# Recognition of a Streptomyces DUF6292 protein by a minibinder

The target was a DUF6292 family protein from Streptomyces, or possibly one domain of it.

Target sequence: MHNAPAPLPHDPYANAVMAALAAEGLLDPDESWTEYASDNGVVMLMEATISLDTDRARNAGWTHGATLLWTQIDGWSWGPDTATAGRLQYTEPLITGTVVPAPENVVRAAAILLDGQAGASRLPVSGTARPAASTVPPAIQAALDEDAEAIDTDDYAPTSETLRQLAAYVAE

The starting binder had 71 residues: RRINIQLVSARPVGPGDDDDEIVEMEFEVREADDPEPIAVLRQEVLAAGPLTRAELIYRTLRLLRPEIRGL

Co-folded model of the target and the binder:
């Protein structure tokens, strides 16, 4: 009897992005994670935090590393780390055009960022989403059901289109 | 690593500036699939009048990010 939380709605997407970054050697796997916060069953935050490879970030001039952040509202942003874990110097948009860009867009943006300040001046880049799923898996459907009233009244609730785009990454 | 964060209370604890109040938010932090919290975090925040509850929670979690990453 483990009433463990249902799989997070954005885990499949975050995992796809992390896998794509890892395939290119851009990810620090020990410092990347996903987060989900709720208030009485209403989704308040879906977040993913991805630390770029420490050596590559330092070579690019990000002395303490660089972090990618994703939320259901803002999509992808980035910032240089400080010496304090979890505290970024600043945050800037990474990708525009969609909240849920395809993972290859994130890989391209991360590679640009790892060109250092010259690369960072070319951000944000445009991204496009994969086609949204026509079938909504149970975990995504549960999130849609929980957020029905919040969508009308809360700027931080995910949109139904965002949830369907996330559902495209629920595979096998 | 997958982290679930649940707001378990938000209580007024004192007056802030103007009409605003200071609220203490309490969160239980769990690794996914684990029913037992790995931490309980508390943070006082100014509940400024124009901010929605969701925005307050979002800002509070950003203040707590260093502690969460230390878990």
């Amino acid at each position: 009897m483990h009433n463990a939380p249902a799989p997070l709605p954005h885990d499949p997407y975050a995992n796809a992005v992390m896998a794509a970054l890892a395939a290119e050697g851009l990810l620090d796997p020990d410092e990347s994670w996903t987060e989900y916060a709720s208030d009485n069953g209403v989704v308040m935050l879906m977040e993913a935090t991805i630390s770029l490879d420490t050596d590559r970030a330092r070579n690019a001039g990000w002395t303490h590393g660089a972090t990618l952040l994703w939320t259901q509202i803002d999509g992808w942003s980035w910032g240089p780390d400080t010496a304090t874990a979890g505290r970024l110097q600043y945050t800037e948009p990474l990708i525009t055009g969609t909240v849920v860009p395809a993972p290859e867009n994130v890989v391209r943006a991360a590679a640009i960022l790892l060109d250092g300040q010259a690369g960072a001046s070319r951000l944000p880049v445009s991204g496009t989403a994969r086609p949204a799923a026509s079938t909504v898996p149970p975990a995504i459907q549960a999130a849609l059901d929980e957020d029905a009233e919040a969508i009308d009244t809360d700027d931080y609730a995910p949109t139904s289109e965002t949830l369907r785009q996330l559902a495209a990454y629920v595979a096998e | 690593r997958r982290i679930n964060i649940q707001l378990v209370s938000a209580r007024p604890v004192g007056p802030g500036d103007d009409d605003d109040e200071i609220v203490e938010m309490e969160f239980e932090v769990r690794e996914a699939d684990d029913p037992e919290p790995i931490a309980v975090l508390r943070q006082e925040v100014l509940a400024a009048g124009p901010l929605t509850r969701a925005e307050l929670i979002y800002r509070t979690l950003r203040l707590l990010r260093p502690e969460i990453r230390g878990l």

The site centred on the target's strand from Trp33 to Asp39, which paired with the binder's first strand through backbone hydrogen bonds. Beside it, the binder's helix lay across the target's Met44, Leu45, Glu47 and Tyr156. All structures and outcomes here came from model predictions, and none from experiment. Each step was compared with the template, the best design up to that point.

1. Binder Ile3, which rested against the target's Trp33 within the paired strand, was changed to Thr. With this mutation present, the predicted hold stayed about the same, and the template was unchanged. Thr lost the Trp33 contact but kept the backbone hydrogen bonds to the target's Thr34 and Tyr36, which perhaps mattered more than the Ile side chain.

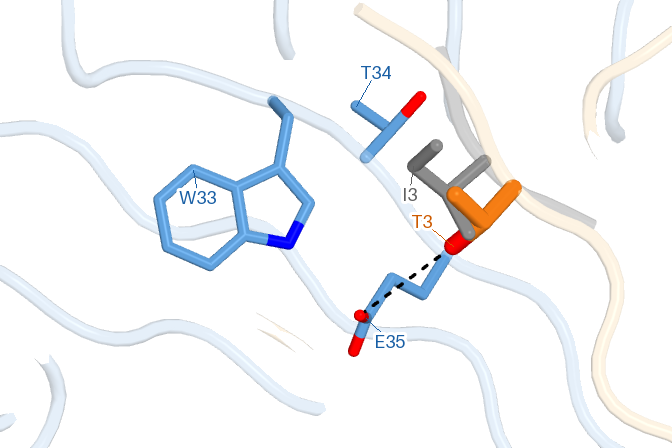
Binder Ile3 to Thr beside target Trp33, Thr34 and Glu35, with the old side chain gray, the new one orange and target residues blue. In every panel, a dashed line is a polar contact in that particular model; the text follows the consensus of the predictions, so the two can differ.

2. Binder Leu7, which touched the target's Asp39 and paired with the backbone of Ser38, was changed to Trp. The modelled grip neither tightened nor loosened appreciably, so Leu stayed. Trp made the same contacts, suggesting that extra bulk found nothing further to engage at this end of the pairing.

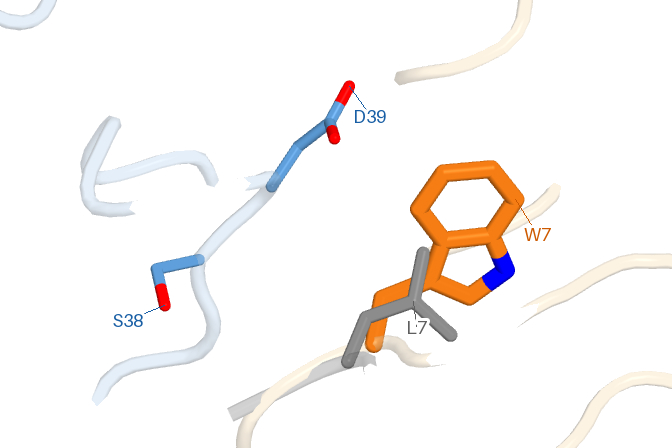
Binder Leu7 to Trp beside target Ser38 and Asp39.

3. Binder Ile3, the neighbour of the target's Trp33, was changed to Phe. This variant seemed in the predictions to bind more strongly, and it became the template. Phe kept the Trp33 contact and the backbone pairing, and also reached the target's Glu35. The longer hydrophobic side chain probably covered this face of the strand better.

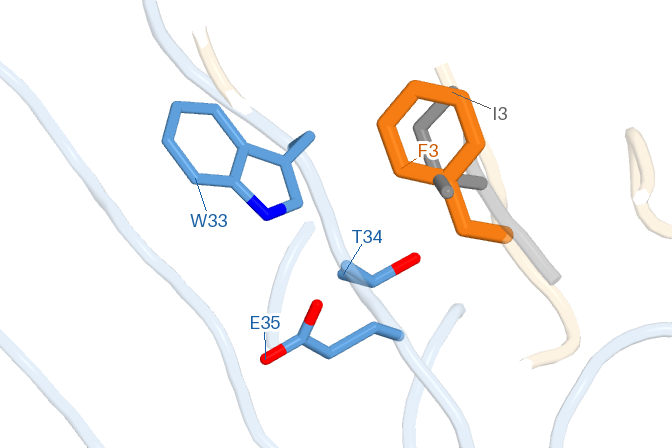
Binder Ile3 to Phe beside target Trp33, Thr34 and Glu35.

4. Binder Arg2, which formed a salt bridge with the target's Asp11, was changed to Tyr. With Tyr present, the predicted hold tightened, and the mutation was kept. The salt bridge was gone, but Tyr lay against the target's Leu8, His10, Asp11, Thr34 and Tyr36. Bridging the target's short helix and its strand apparently outweighed the ion pair.

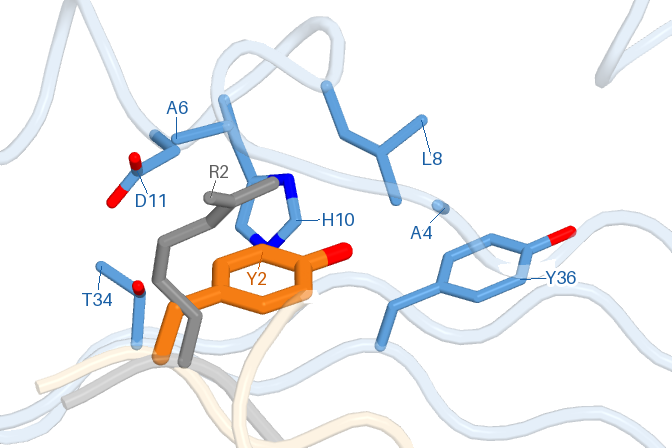
Binder Arg2 to Tyr among target Leu8, His10, Asp11, Thr34 and Tyr36.

5. Binder Arg30 was changed to Tyr and Ala54 to Arg. The first, in the second strand, had no lasting target contact, while the second touched the target's Val43 and Tyr156 from the helix. The computed grip tightened, and both were carried forward. Tyr30 met the target's His2. Arg54 lay along the target's Met44, Tyr156 and Ala157, hydrogen-bonded to the backbone of Met44 and Leu144, and formed a salt bridge with Asp154. That network was the likelier source of the gain, though neither mutation was tested alone.

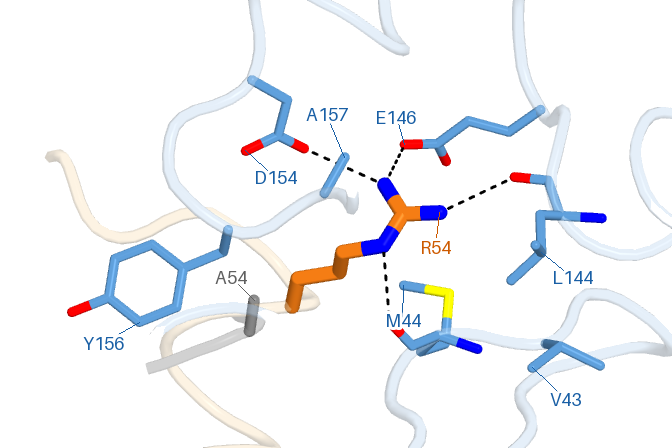
Binder Ala54 to Arg among target Met44, Leu144, Asp154, Tyr156 and Ala157.

6. Binder Asn4 was changed to His and Pro35 to Leu. Asn4 had hydrogen-bonded to the target's Tyr36 and Ser38, whereas Pro35 sat in a loop without steady contact. The variant was predicted to bind more strongly and became the template. His4 preserved both bonds while resting against Tyr36, and Leu35 reached the target's Met1, although binder Tyr30 lost its contact. Either a polar ring at position 4 or the greasier loop could have helped.

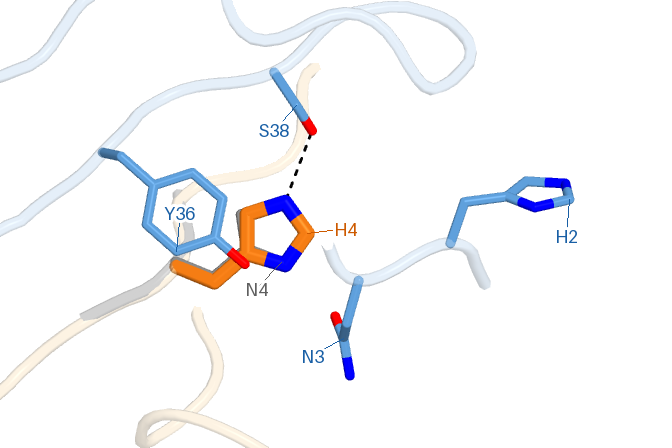
Binder Asn4 to His beside target Tyr36 and Ser38.

7. Binder Glu55, a helix residue touching the target's Tyr156, was changed to Asn. With Asn present, the modelled hold was roughly unchanged, and the template stood. Asn also touched Tyr156, so the negative charge appeared dispensable.

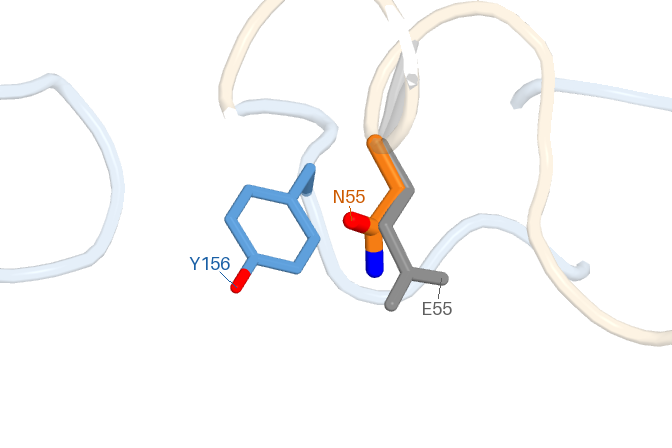
Binder Glu55 to Asn beside target Tyr156.

8. Binder Glu31 was changed to Asp, Asp34 to Ser and Glu55 to Gly. Glu31 had no steady partner, Asp34 grazed the target's Met1, and Glu55 touched its Tyr156. The predicted grip tightened, and all three entered the template. Asp31 and Ser34 made no lasting contact, and Gly55 only brushed Tyr156. However, binder Leu51 now reached that ring, while binder Arg54 and Arg62 gained salt bridges to the target's Glu146 and Glu47, respectively. Removing a side chain may have let the helix settle, but the credit could not be divided.

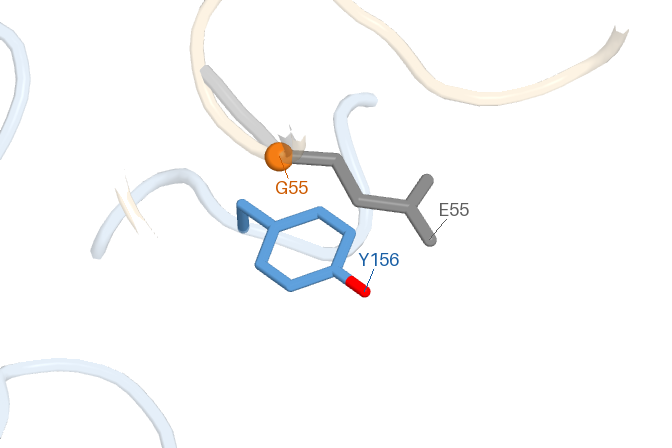
Binder Glu55 to Gly beside target Tyr156.

9. Binder Leu7 was changed to Tyr, Gly55 to Met and Arg69 to Tyr. Leu7 had touched the target's Asp39, and Gly55 had skimmed Tyr156. Arg69 had lain against the target's Trp33, Ala85 and Gly86, with salt bridges to its Glu31 and Asp81. The variant was predicted to bind far less strongly and was set aside. Tyr7 kept the old contacts, and Met55 met Tyr156 while binder Leu51 lost it. Tyr69 hydrogen-bonded to the target's Glu31 but could form neither salt bridge. Lost charge pairing and crowding near Tyr156 were both plausible causes.

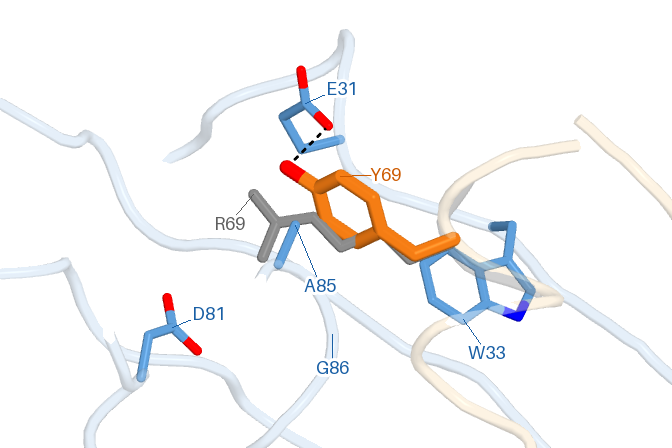
Binder Arg69 to Tyr among target Glu31, Trp33, Asp81, Ala85 and Gly86.

10. Binder Ile5, which lay against the target's Glu35 and Ala37 in the middle of the paired strand, was changed to Arg. With Arg present, the computed hold loosened sharply, so Ile stayed. Arg kept the pairing and even added salt bridges to the target's Glu35 and Glu47. The cost of burying a long, charged side chain where a compact hydrophobic one had fitted probably exceeded their value.

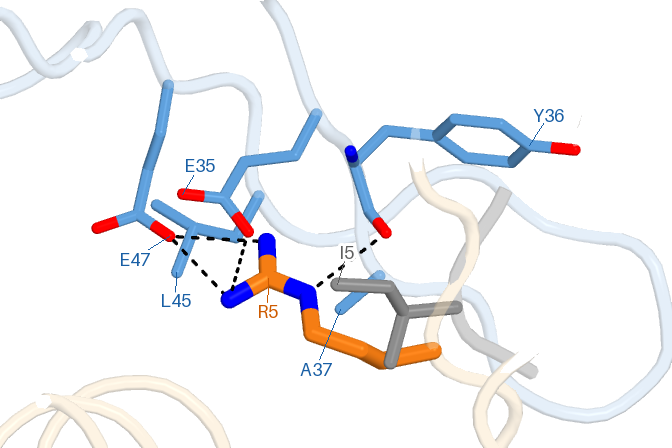
Binder Ile5 to Arg among target Glu35, Tyr36, Ala37 and Glu47.

11. Binder His4 was changed to Tyr and Leu61 to Phe. His4 had hydrogen-bonded to the target's Tyr36 and Ser38, and Leu61, in the helix, had lightly touched Glu35, Ala37, Leu45 and Glu47. The predicted grip loosened greatly, and neither mutation was kept. Tyr4 reached the target's His2 but lost the hydrogen bond to Tyr36. Phe61 pressed against the target's Ala37 and Leu45, while binder Ile5 lost Ala37. Either larger ring may have disturbed the strand's fit.

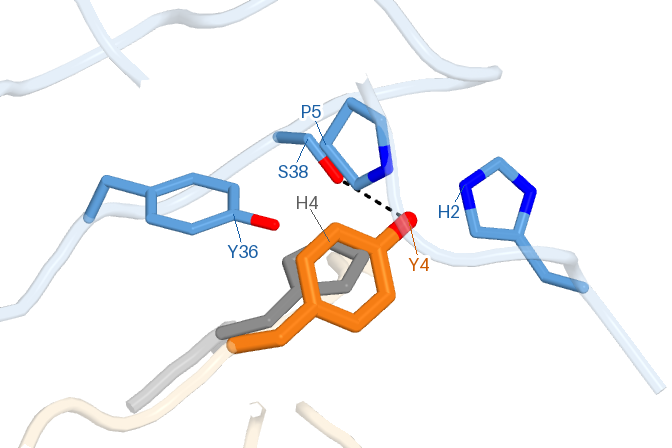
Binder His4 to Tyr beside target His2, Tyr36 and Ser38.

12. Binder Tyr2, which spanned the target's His10, Asp11, Thr34, Glu35 and Tyr36, was changed to Phe. The variant seemed in the predictions to bind much less strongly, and Tyr was retained. Phe still touched the target's strand but lost His10 and Asp11. Since only the hydroxyl had been removed, that group was probably what reached and suited these polar residues.

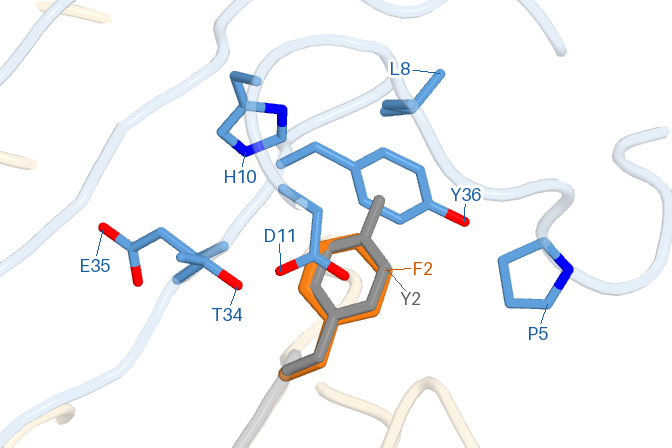
Binder Tyr2 to Phe among target His10, Asp11, Thr34, Glu35 and Tyr36.

13. Binder Leu61, loosely placed near the target's Ala37 and Leu45, was changed to Phe, and Arg69, paired with the target's Glu31 and Asp81, to Lys. With both present, the modelled hold loosened, and the template stood. Lys69 kept the salt bridge to Glu31 but not the one to Asp81, perhaps because its small amino group could not span both. Phe61 made fuller contact than Leu, yet binder Ile5 again lost the target's Ala37, hinting at crowding. The two effects were not separated.

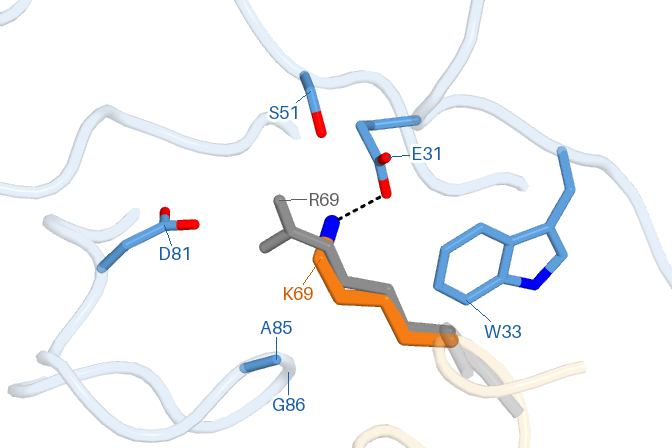
Binder Arg69 to Lys among target Glu31, Trp33, Asp81, Ala85 and Gly86.

14. Binder His4 was changed to Ile and Arg54 to Ala. His4 had bonded to the target's Tyr36 and Ser38, and Arg54 to its Glu146, Asp154 and Met44 backbone. The predicted grip loosened markedly, and both mutations were dropped. Ile4 touched the target's Pro5, Leu8 and Tyr36 without side-chain hydrogen bonds, and Ala54 retained only Tyr156. Nonpolar contact apparently could not replace the polar bonds, although each position's share remained unknown.

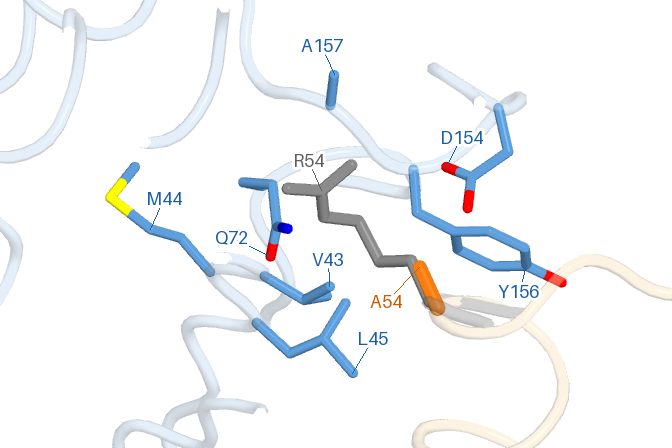
Binder Arg54 to Ala near target Met44, Asp154, Tyr156 and Ala157.

15. Binder Phe3, resting against the target's Trp33, was changed to Leu. The variant was predicted to bind about as strongly as the template, which kept Phe. Leu touched the target's Trp33 and Glu35 and preserved the pairing, so an aromatic ring seemed unnecessary. Phe and Leu both lack the β-branch of Ile and Thr, and shape may have been what counted.

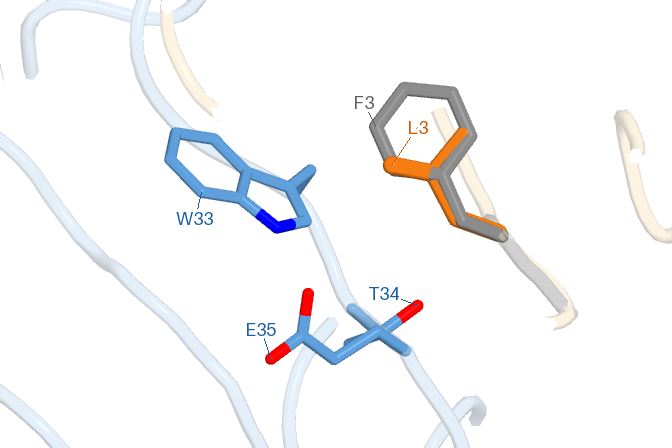
Binder Phe3 to Leu beside target Trp33, Thr34 and Glu35.

The best design overall came from step 8 and combined the mutations of steps 3, 4, 5, 6 and 8. It was predicted to bind far better than the starting binder, and its interface was modelled with confidence.

Final sequence: RYFHIQLVSARPVGPGDDDDEIVEMEFEVYDADSLEPIAVLRQEVLAAGPLTRRGLIYRTLRLLRPEIRGL

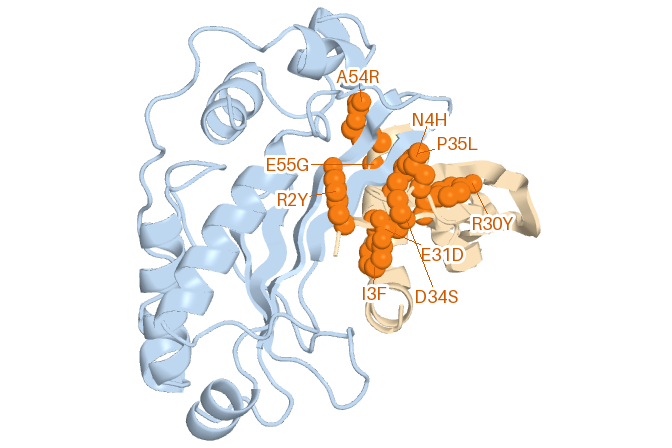
The whole final complex, with the target pale blue, the binder pale orange and side chains that differ from the start as orange spheres.

The predictions favored a binder strand paired with the target's Thr34, Tyr36 and Ser38. On that strand, they favored Tyr at position 2, its hydroxyl toward the target's His10 and Asp11; Phe or Leu at 3, against Trp33; and a compact hydrophobic residue at 5, over Ala37. Position 7 tolerated Trp without gain.

On evidence from combined mutations only, they also favored His at binder position 4, little bulk at 55, and Arg at 54 and 69, where it could pair with the target's Glu146 and Asp154, and its Glu31 and Asp81, respectively. Binder Tyr58, never varied, covered the target's Leu45 and Tyr156 between these anchors.

The predictions most clearly disfavored removing the hydroxyl at binder position 2 and placing Arg at 5. Less certainly, they disfavored Phe at 61, Tyr or Ile at 4, and replacing Arg54 or Arg69.